The target is an SCP2 sterol-binding domain-containing protein from Candidatus Methanoliparales.

Target sequence: MAEAKDLIEKLVEEGNKVDAAKAALKGFAGKVIGFELEGEDPKTMGIKVADDGSGTFVEGDIGATVFTIVADGEYWVKVMKGEEDVMKGFMSKKYSIKGNMMQATKLQSLFKIIKL

Starting nanobody, numbered sequentially along the chain: QVQLQESGGGLVQAGGSLRLSCAASGSIFSNSLMGWYRQAPGKQRELLASIFLDTYTYYADSVKDRFTISRDNAKNTVYLQINSLKPEDTAVYYCNSALGGEGESMTDYWGQGTQVTVSS

Modelled complex:
Amino acid sequence: MAEAKDLIEKLVEEGNKVDAAKAALKGFAGKVIGFELEGEDPKTMGIKVADDGSGTFVEGDIGATVFTIVADGEYWVKVMKGEEDVMKGFMSKKYSIKGNMMQATKLQSLFKIIKL
Amino acid sequence: QVQLQESGGGLVQAGGSLRLSCAASGSIFSNSLMGWYRQAPGKQRELLASIFLDTYTYYADSVKDRFTISRDNAKNTVYLQINSLKPEDTAVYYCNSALGGEGESMTDYWGQGTQVTVSS
Repeated sequence: MAEAKDLIEKLVEEGNKVDAAKAALKGFAGKVIGFELEGEDPKTMGIKVADDGSGTFVEGDIGATVFTIVADGEYWVKVMKGEEDVMKGFMSKKYSIKGNMMQATKLQSLFKIIKL
Repeated sequence: QVQLQESGGGLVQAGGSLRLSCAASGSIFSNSLMGWYRQAPGKQRELLASIFLDTYTYYADSVKDRFTISRDNAKNTVYLQINSLKPEDTAVYYCNSALGGEGESMTDYWGQGTQVTVSS
């Protein structure tokens, strides 16, 4: 299934058009936000964040990340579409995070700004 | 390493209340996802409540009106206030810490558990 991958790509495309979204990501400048999504091929992908907060979609060997979302791909589609609350999912362990869990809360802001 | 010690369990009459405590040791307590679970005989362990930072809480639907999770960062302690107890709440209650750091997967740490027994 490539649906979650397509939504992450779309999130990057739409976020690059919106100053508020780039501002939300500027704290990650020079870093990668990672995703490990079961059911996707490749399952590893990410958002490489530029100095201005714009992103580039990357997949495969993405290198070191600030944090990596580890989730079932079908579940993550629901999160990306707003059908599951990203914070409630984390708190109830519907998915897990590798790396800096505090920094991962910044994704909540991005999902509030960009609706897919 | 994180070590967790639960306390506050015991025998209580239906309708009563208990305050469970979970004392944590180790670094980075305030950055952990802390949770309370329970396991009744013959049942799987179930998540009841969790707390992350000072801002985020979660409650399972079955307990959200009766249980309250809180924490005291100065004491490295998480609490579960359990009110309006029913015989069905009889279980071993476990504290959990899920901790990740830079470059590390989230790791679950568990306490030994504290028994709560609710008599009718």

All structures and all effects of sequence changes are computed predictions, not measurements.

The first mutant combines S32A in CDR1 with L99I in CDR3, and its predicted affinity improves over the starting design. Both positions only graze target Met101, before and after, so the contacts do not explain the gain or show which substitution supplies it. Both are kept, and this mutant becomes the reference, the best design so far on which each new mutant is built.

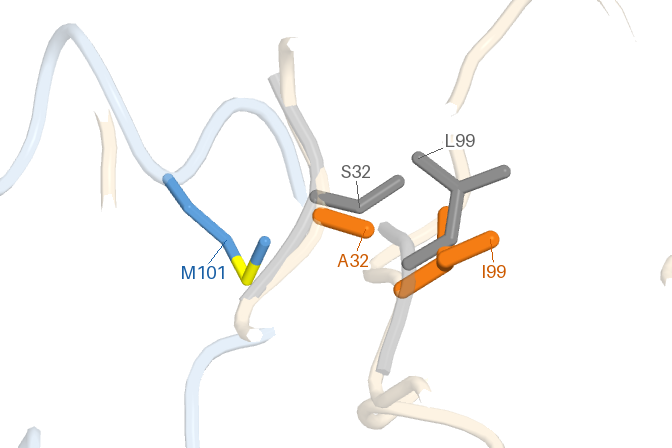
L99I and S32A beside target Met101, with old side chains in gray, new ones in orange and target residues in blue. Each close-up shows one of several predicted models, with close polar atoms joined by dashes; the text goes by what most predictions agree on, which may be fewer bonds.

The E104V variant, set against the reference, is predicted to be an equivalent binder. Glutamate and valine at this CDR3 position both lie at the fringe of target Ile97, Lys98 and Gly99, which suggests that the side chain and its charge contribute little. Glu104 stays.

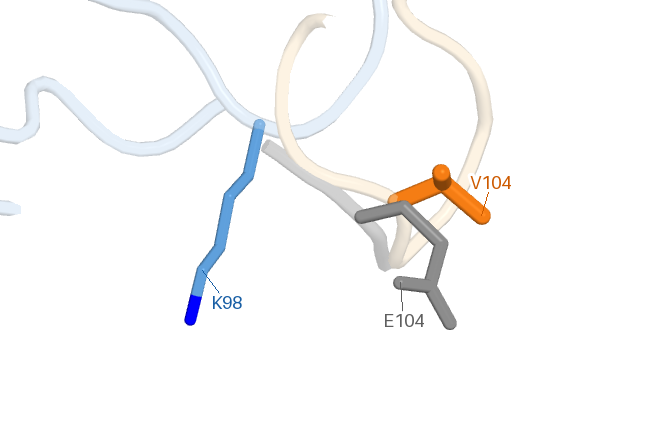
E104V shown with target Lys98.

Against the target, F52V with D108N makes for a far worse predicted binder. In the reference, Phe52 of CDR2 lies against target Phe90, Met91, Met101 and Thr105, while Asp108 of CDR3 forms a salt bridge with target Lys93. The mutant cannot be placed reliably on the target. Valine offers less hydrophobic surface and asparagine lacks the charge, so either could be responsible, and neither is kept.

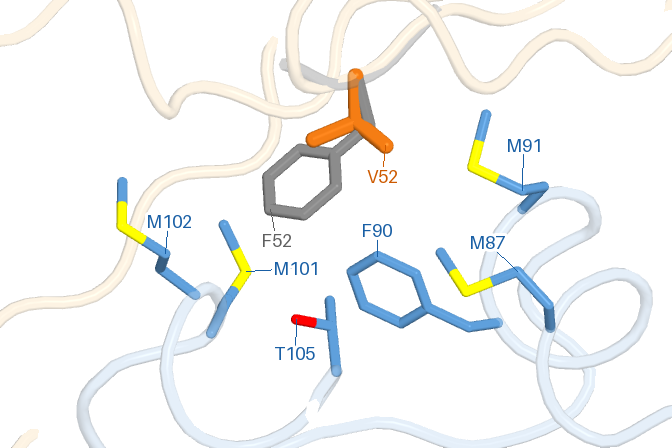
F52V laid onto the earlier design's pose, among target Met87, Phe90, Met91, Met101, Met102 and Thr105.

The mutant carrying Y58G and N96Q is expected to bind much less tightly than the reference. Tyr58 of CDR2 covers target Lys88, Met91 and Ser92, whereas glycine only brushes Met91. In CDR3, Gln96 loses the hydrogen bond that Asn96 makes to target Lys93, and framework Tyr37 loses its bond to the same lysine. A new contact between binder Asn31 and target Met102 apparently cannot offset these losses, and the pair is dropped.

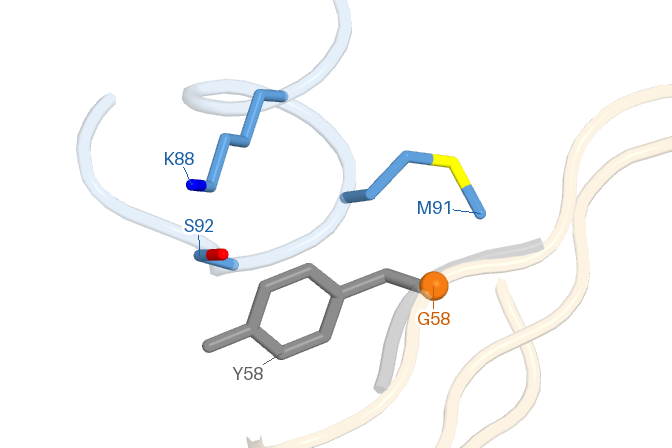
Y58G shown with target Lys88, Met91 and Ser92.

With S50L, predicted affinity is greatly diminished versus the reference. Ser50 of CDR2 hydrogen-bonds to the backbone of target Met91, and the leucine mutant has no dependable modelled binding position. Leucine lacks the hydroxyl and is probably too large for a site so close to the target's main chain. Ser50 is retained.

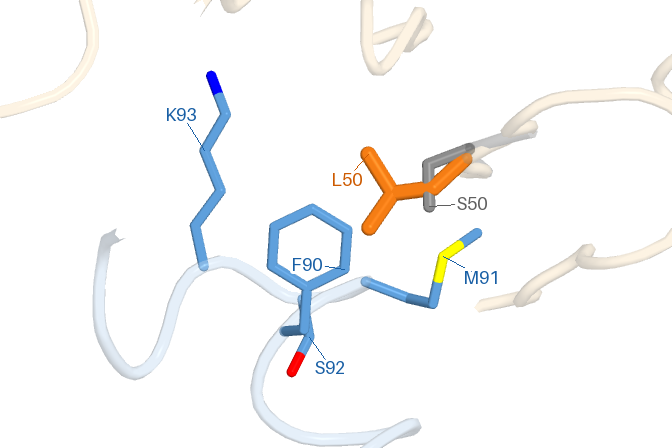
S50L laid onto the earlier design's pose, beside target Phe90, Met91, Ser92 and Lys93.

The variant with G101T and S105P, set against the reference, is predicted to be a stronger binder. Both CDR3 positions keep their roles: residue 101 makes a main-chain hydrogen bond with target Gly99, and residue 105 rests on target Lys98. Elsewhere, binder Met106 gains a backbone hydrogen bond to target Ser96, and binder Tyr56 reaches target Thr105. Replacing glycine and introducing proline both restrict a backbone, so the loop may be held closer to its bound shape, although the two effects are not separated. This mutant becomes the reference.

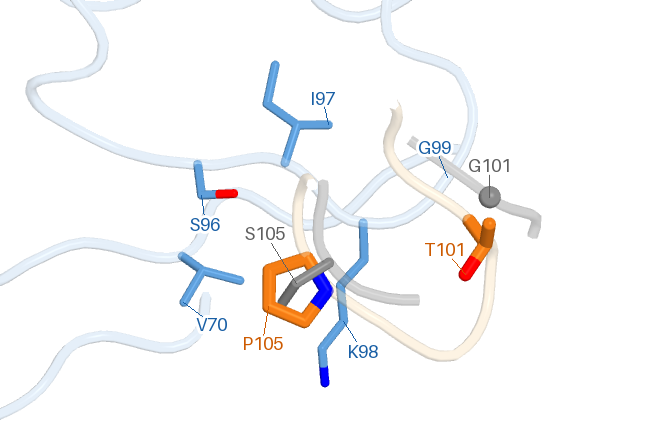
S105P and G101T shown with target Val70, Ser96, Ile97, Lys98 and Gly99.

Against the target, F52K with P105H makes for a far worse predicted binder. Binder Phe52 now contacts target Phe90, Met91, Met101, Met102 and Thr105, and binder Pro105 sits on target Lys98, but the mutant yields no trustworthy complex. Lysine would bring a charge into a largely nonpolar patch, and histidine would release the proline's restraint on the loop. Either may contribute, and both are discarded.

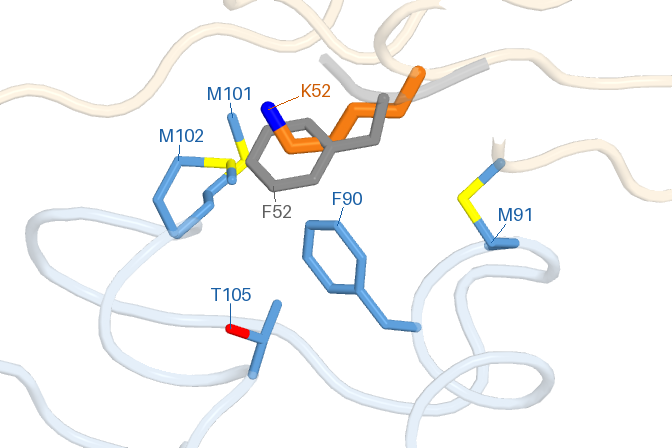
F52K shown with target Phe90, Met91, Met101, Met102 and Thr105.

The T101S mutant is expected to bind about as well as the reference. Serine preserves the hydrogen bond with target Gly99, which runs between main-chain atoms, so the methyl group of threonine appears dispensable. The reference keeps Thr101.

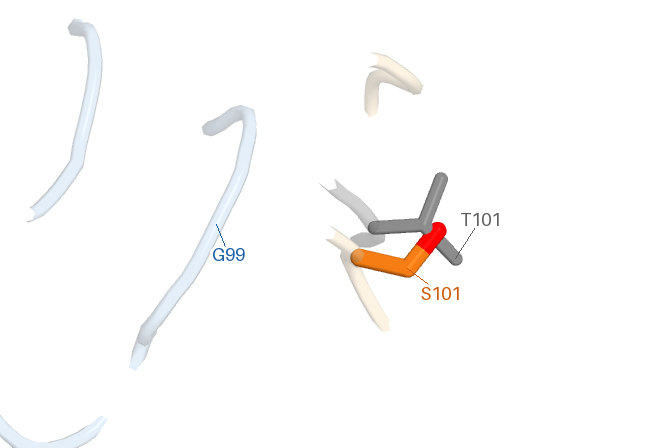
T101S shown with target Gly99.

With G100Y and D108E, both in CDR3, predicted affinity falls far below that of the reference. Gly100 has only marginal contact with the target, whereas Tyr100 presses against target Phe90, Ile97 and Met101, and Glu108 maintains the salt bridge to target Lys93. However, binder Phe52 and Tyr56 both lose target Thr105, and binder Thr101 loses its bond with target Gly99. The added ring, the longer acid or both may push the binder out of its fit. Neither is adopted.

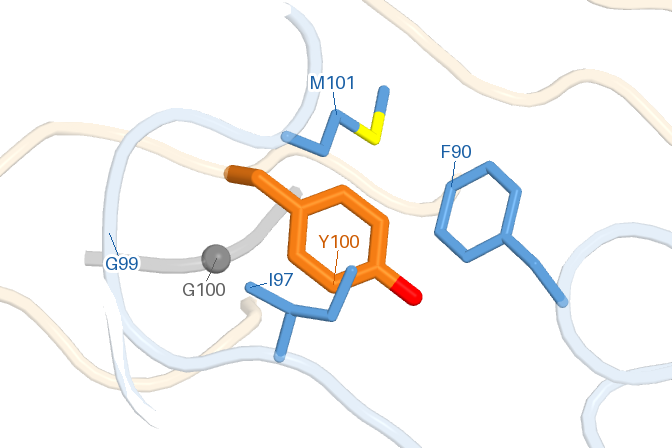
G100Y shown with target Phe90, Ile97, Gly99 and Met101.

The variant with Y58I and T101E, set against the reference, is predicted to be a weaker binder. Ile58 still covers target Lys88, Met91 and Ser92, as tyrosine does. Glu101, however, no longer hydrogen-bonds to target Gly99, and binder Met106 loses its backbone bonds to target Ser96 and Ile97. Loosened pairing between CDR3 and the target strand is a plausible cause, though a cost from Y58I cannot be excluded. The reference stands.

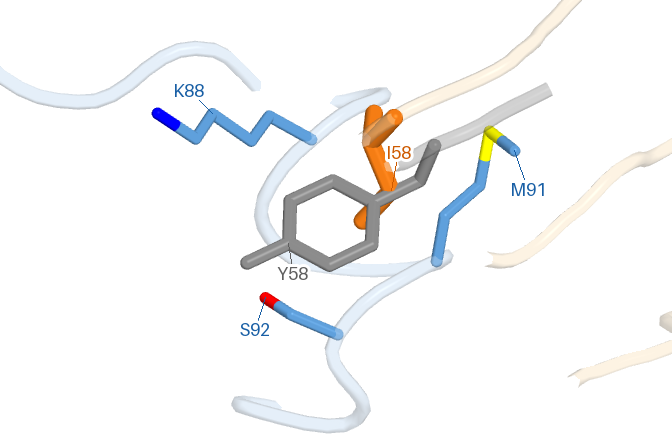
Y58I shown with target Lys88, Met91 and Ser92.

Against the target, P105W makes for a far worse predicted binder. Tryptophan keeps the contact with target Lys98 and extends to Val70, while binder Asn31 meets target Met102. The main-chain bond with target Gly99 shifts from binder Thr101 to Glu104, and binder Met106 loses its bond to target Ser96. Exchanging proline for a bulky residue seems to rearrange CDR3 at a cost that the extra packing does not repay. Pro105 stays.

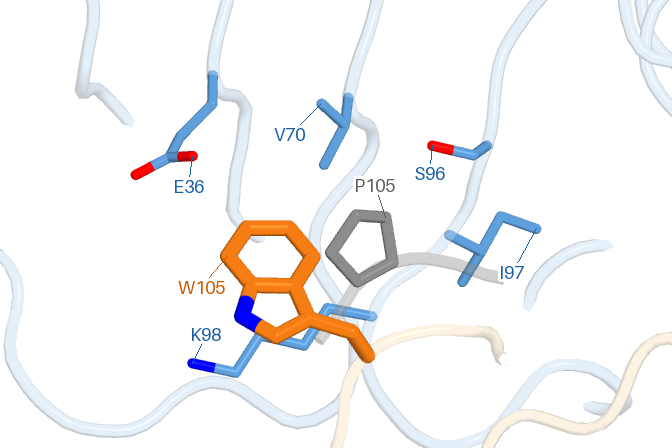
P105W shown with target Glu36, Val70, Ser96, Ile97 and Lys98.

The G103D mutant is expected to bind more tightly than the reference. This CDR3 position only skirts target Lys98, whether it holds glycine or aspartate, so no new contact accounts for the gain. Longer-range attraction to the lysine or reduced loop flexibility could be involved. Asp103 is carried forward in the new reference.

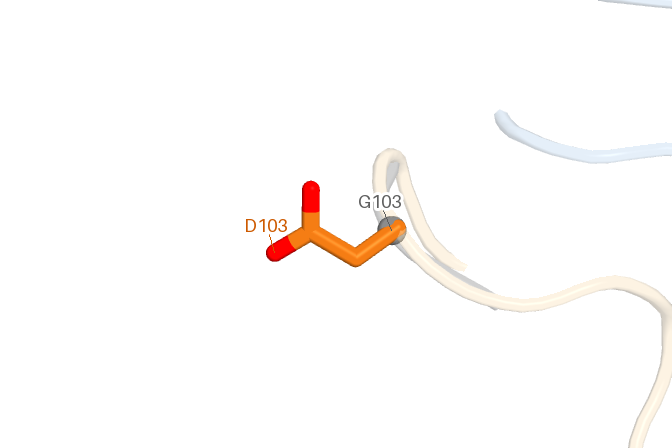
G103D, with no target residue close enough to be drawn.

With F52I, predicted affinity is sharply diminished versus the reference. Isoleucine still meets target Phe90, Met91 and Met101 but no longer reaches Met102 or Thr105, and binder Leu33 loses contact with target Phe90. Because this substitution is made alone, it indicates that hydrophobicity is not enough at position 52: the broad, flat ring probably spans the patch as a shorter, branched chain cannot. That reading also fits the valine and lysine mutants. Phe52 is retained.

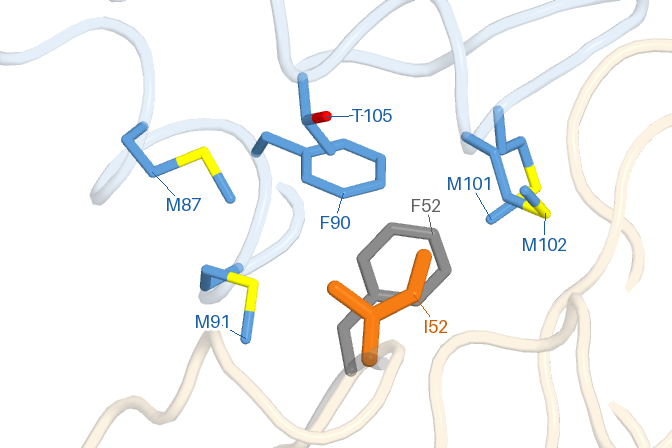
F52I shown with target Met87, Phe90, Met91, Met101, Met102 and Thr105.

The D103E variant, set against the reference, is predicted to be an equivalent binder. Both acids make only glancing contact with target Lys98. Side-chain length thus seems unimportant, and the result fits a benefit from either negative charge or the replacement of glycine. Asp103 remains.

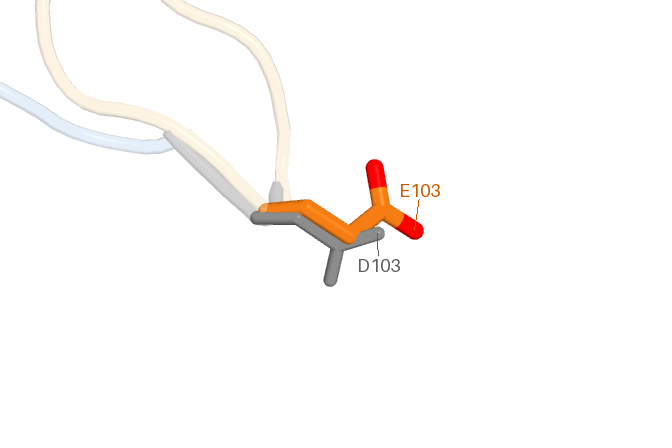
D103E, with no target residue near enough to be shown.

Against the target, L33Y with G100T makes for a far worse predicted binder. Leu33 of CDR1 nestles against target Phe90, Met91 and Lys93, and binder Gly100 lightly touches target Ile97, Gly99 and Met101. The mutant's placement is too uncertain for contacts to be assigned. Both substitutions add bulk near the centre of the interface, so crowding at either site is possible, and neither is kept.

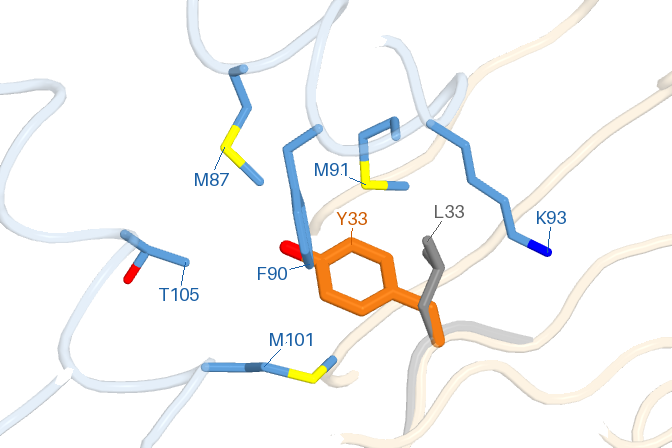
L33Y laid onto the earlier design's pose, among target Met87, Phe90, Met91, Lys93, Met101 and Thr105.

The mutant carrying I51P and L53K in CDR2 is expected to bind much less tightly than the reference. Lys53 lies on target Met102 as leucine does, and Pro51 gives up only a faint contact with target Met91. The larger losses are nearby: binder Ser50 loses its hydrogen bond to target Met91, Tyr56 its packing on that methionine, and Tyr58 its contact with target Ser92, although binder Leu33 gains target Met101. Proline may distort the strand that positions these residues, but the lysine's share is unresolved. Both are dropped.

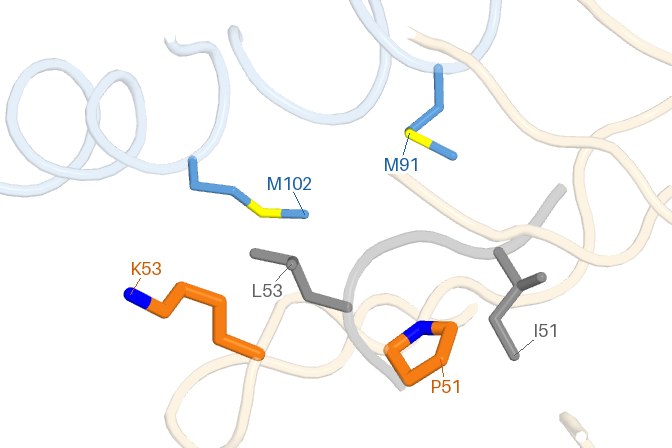
L53K and I51P shown with target Met91 and Met102.

With T101S, now made in the presence of Asp103, predicted affinity is about the same as that of the reference. The main-chain bond with target Gly99 again persists. Binder Leu33 loses its contact with target Phe90 at no evident cost, and the reference is unchanged.

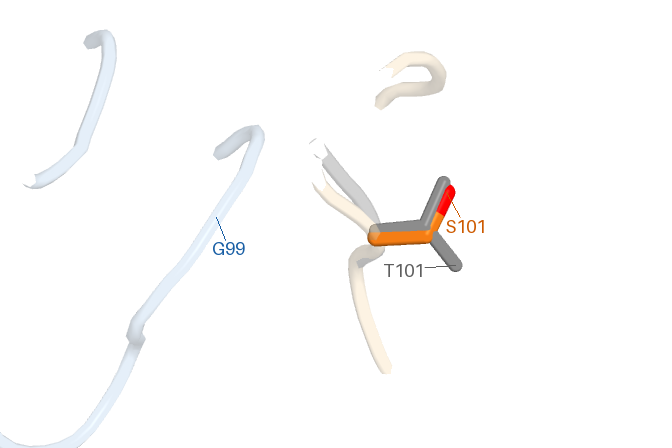
T101S beside target Gly99.

The best design overall carries S32A, L99I, G101T, G103D and S105P. It is predicted to bind far better than the starting nanobody, and its interface is modelled with confidence.

Final sequence: QVQLQESGGGLVQAGGSLRLSCAASGSIFSNALMGWYRQAPGKQRELLASIFLDTYTYYADSVKDRFTISRDNAKNTVYLQINSLKPEDTAVYYCNSAIGTEDEPMTDYWGQGTQVTVSS

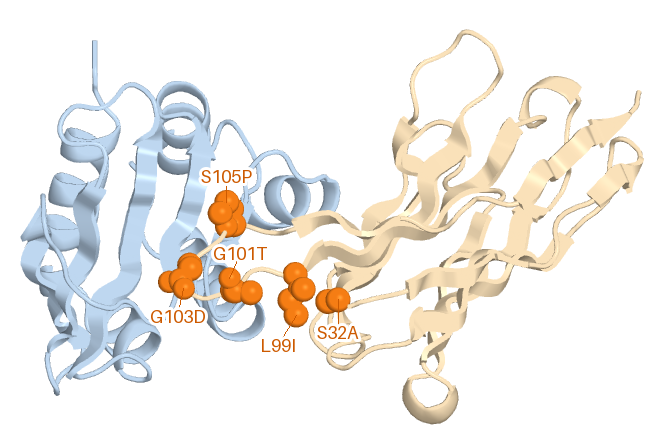
The whole final complex, with the target in pale blue, the binder in pale orange and the side chains that differ from the start as orange spheres.

The predictions favor a binder that covers the target's helical patch of Met87, Phe90, Met91, Met101 and Met102 with aromatic and aliphatic side chains. Binder Phe52 is central, with Leu33, Leu53, Tyr56, Tyr58 and Ile99 around it, while the small, polar Ser50 bonds to the target backbone. Beside the patch, target Lys93 is held by a salt bridge from binder Asp108 and hydrogen bonds from Tyr37 and Asn96. Single substitutions support Phe52 and Ser50 directly, whereas the case for the others rests on contacts or paired changes.

Along target Ser96 to Gly99, the predictions favor a CDR3 that pairs through its backbone, with threonine or serine at 101, an acidic residue at 103, proline at 105, and Met106 lying against target Phe90, Ile97 and Met101. Binder position 104 accepts either glutamate or valine. The predictions disfavor losing the ring at 52 and placing bulky residues at 50 or 105. Less certainly, because the changes come in pairs, they disfavor enlarging 33 or 100, shrinking 58, altering 96 or 108, and putting proline at 51. Added packing is not favored when it comes at the expense of the existing backbone hydrogen bonds.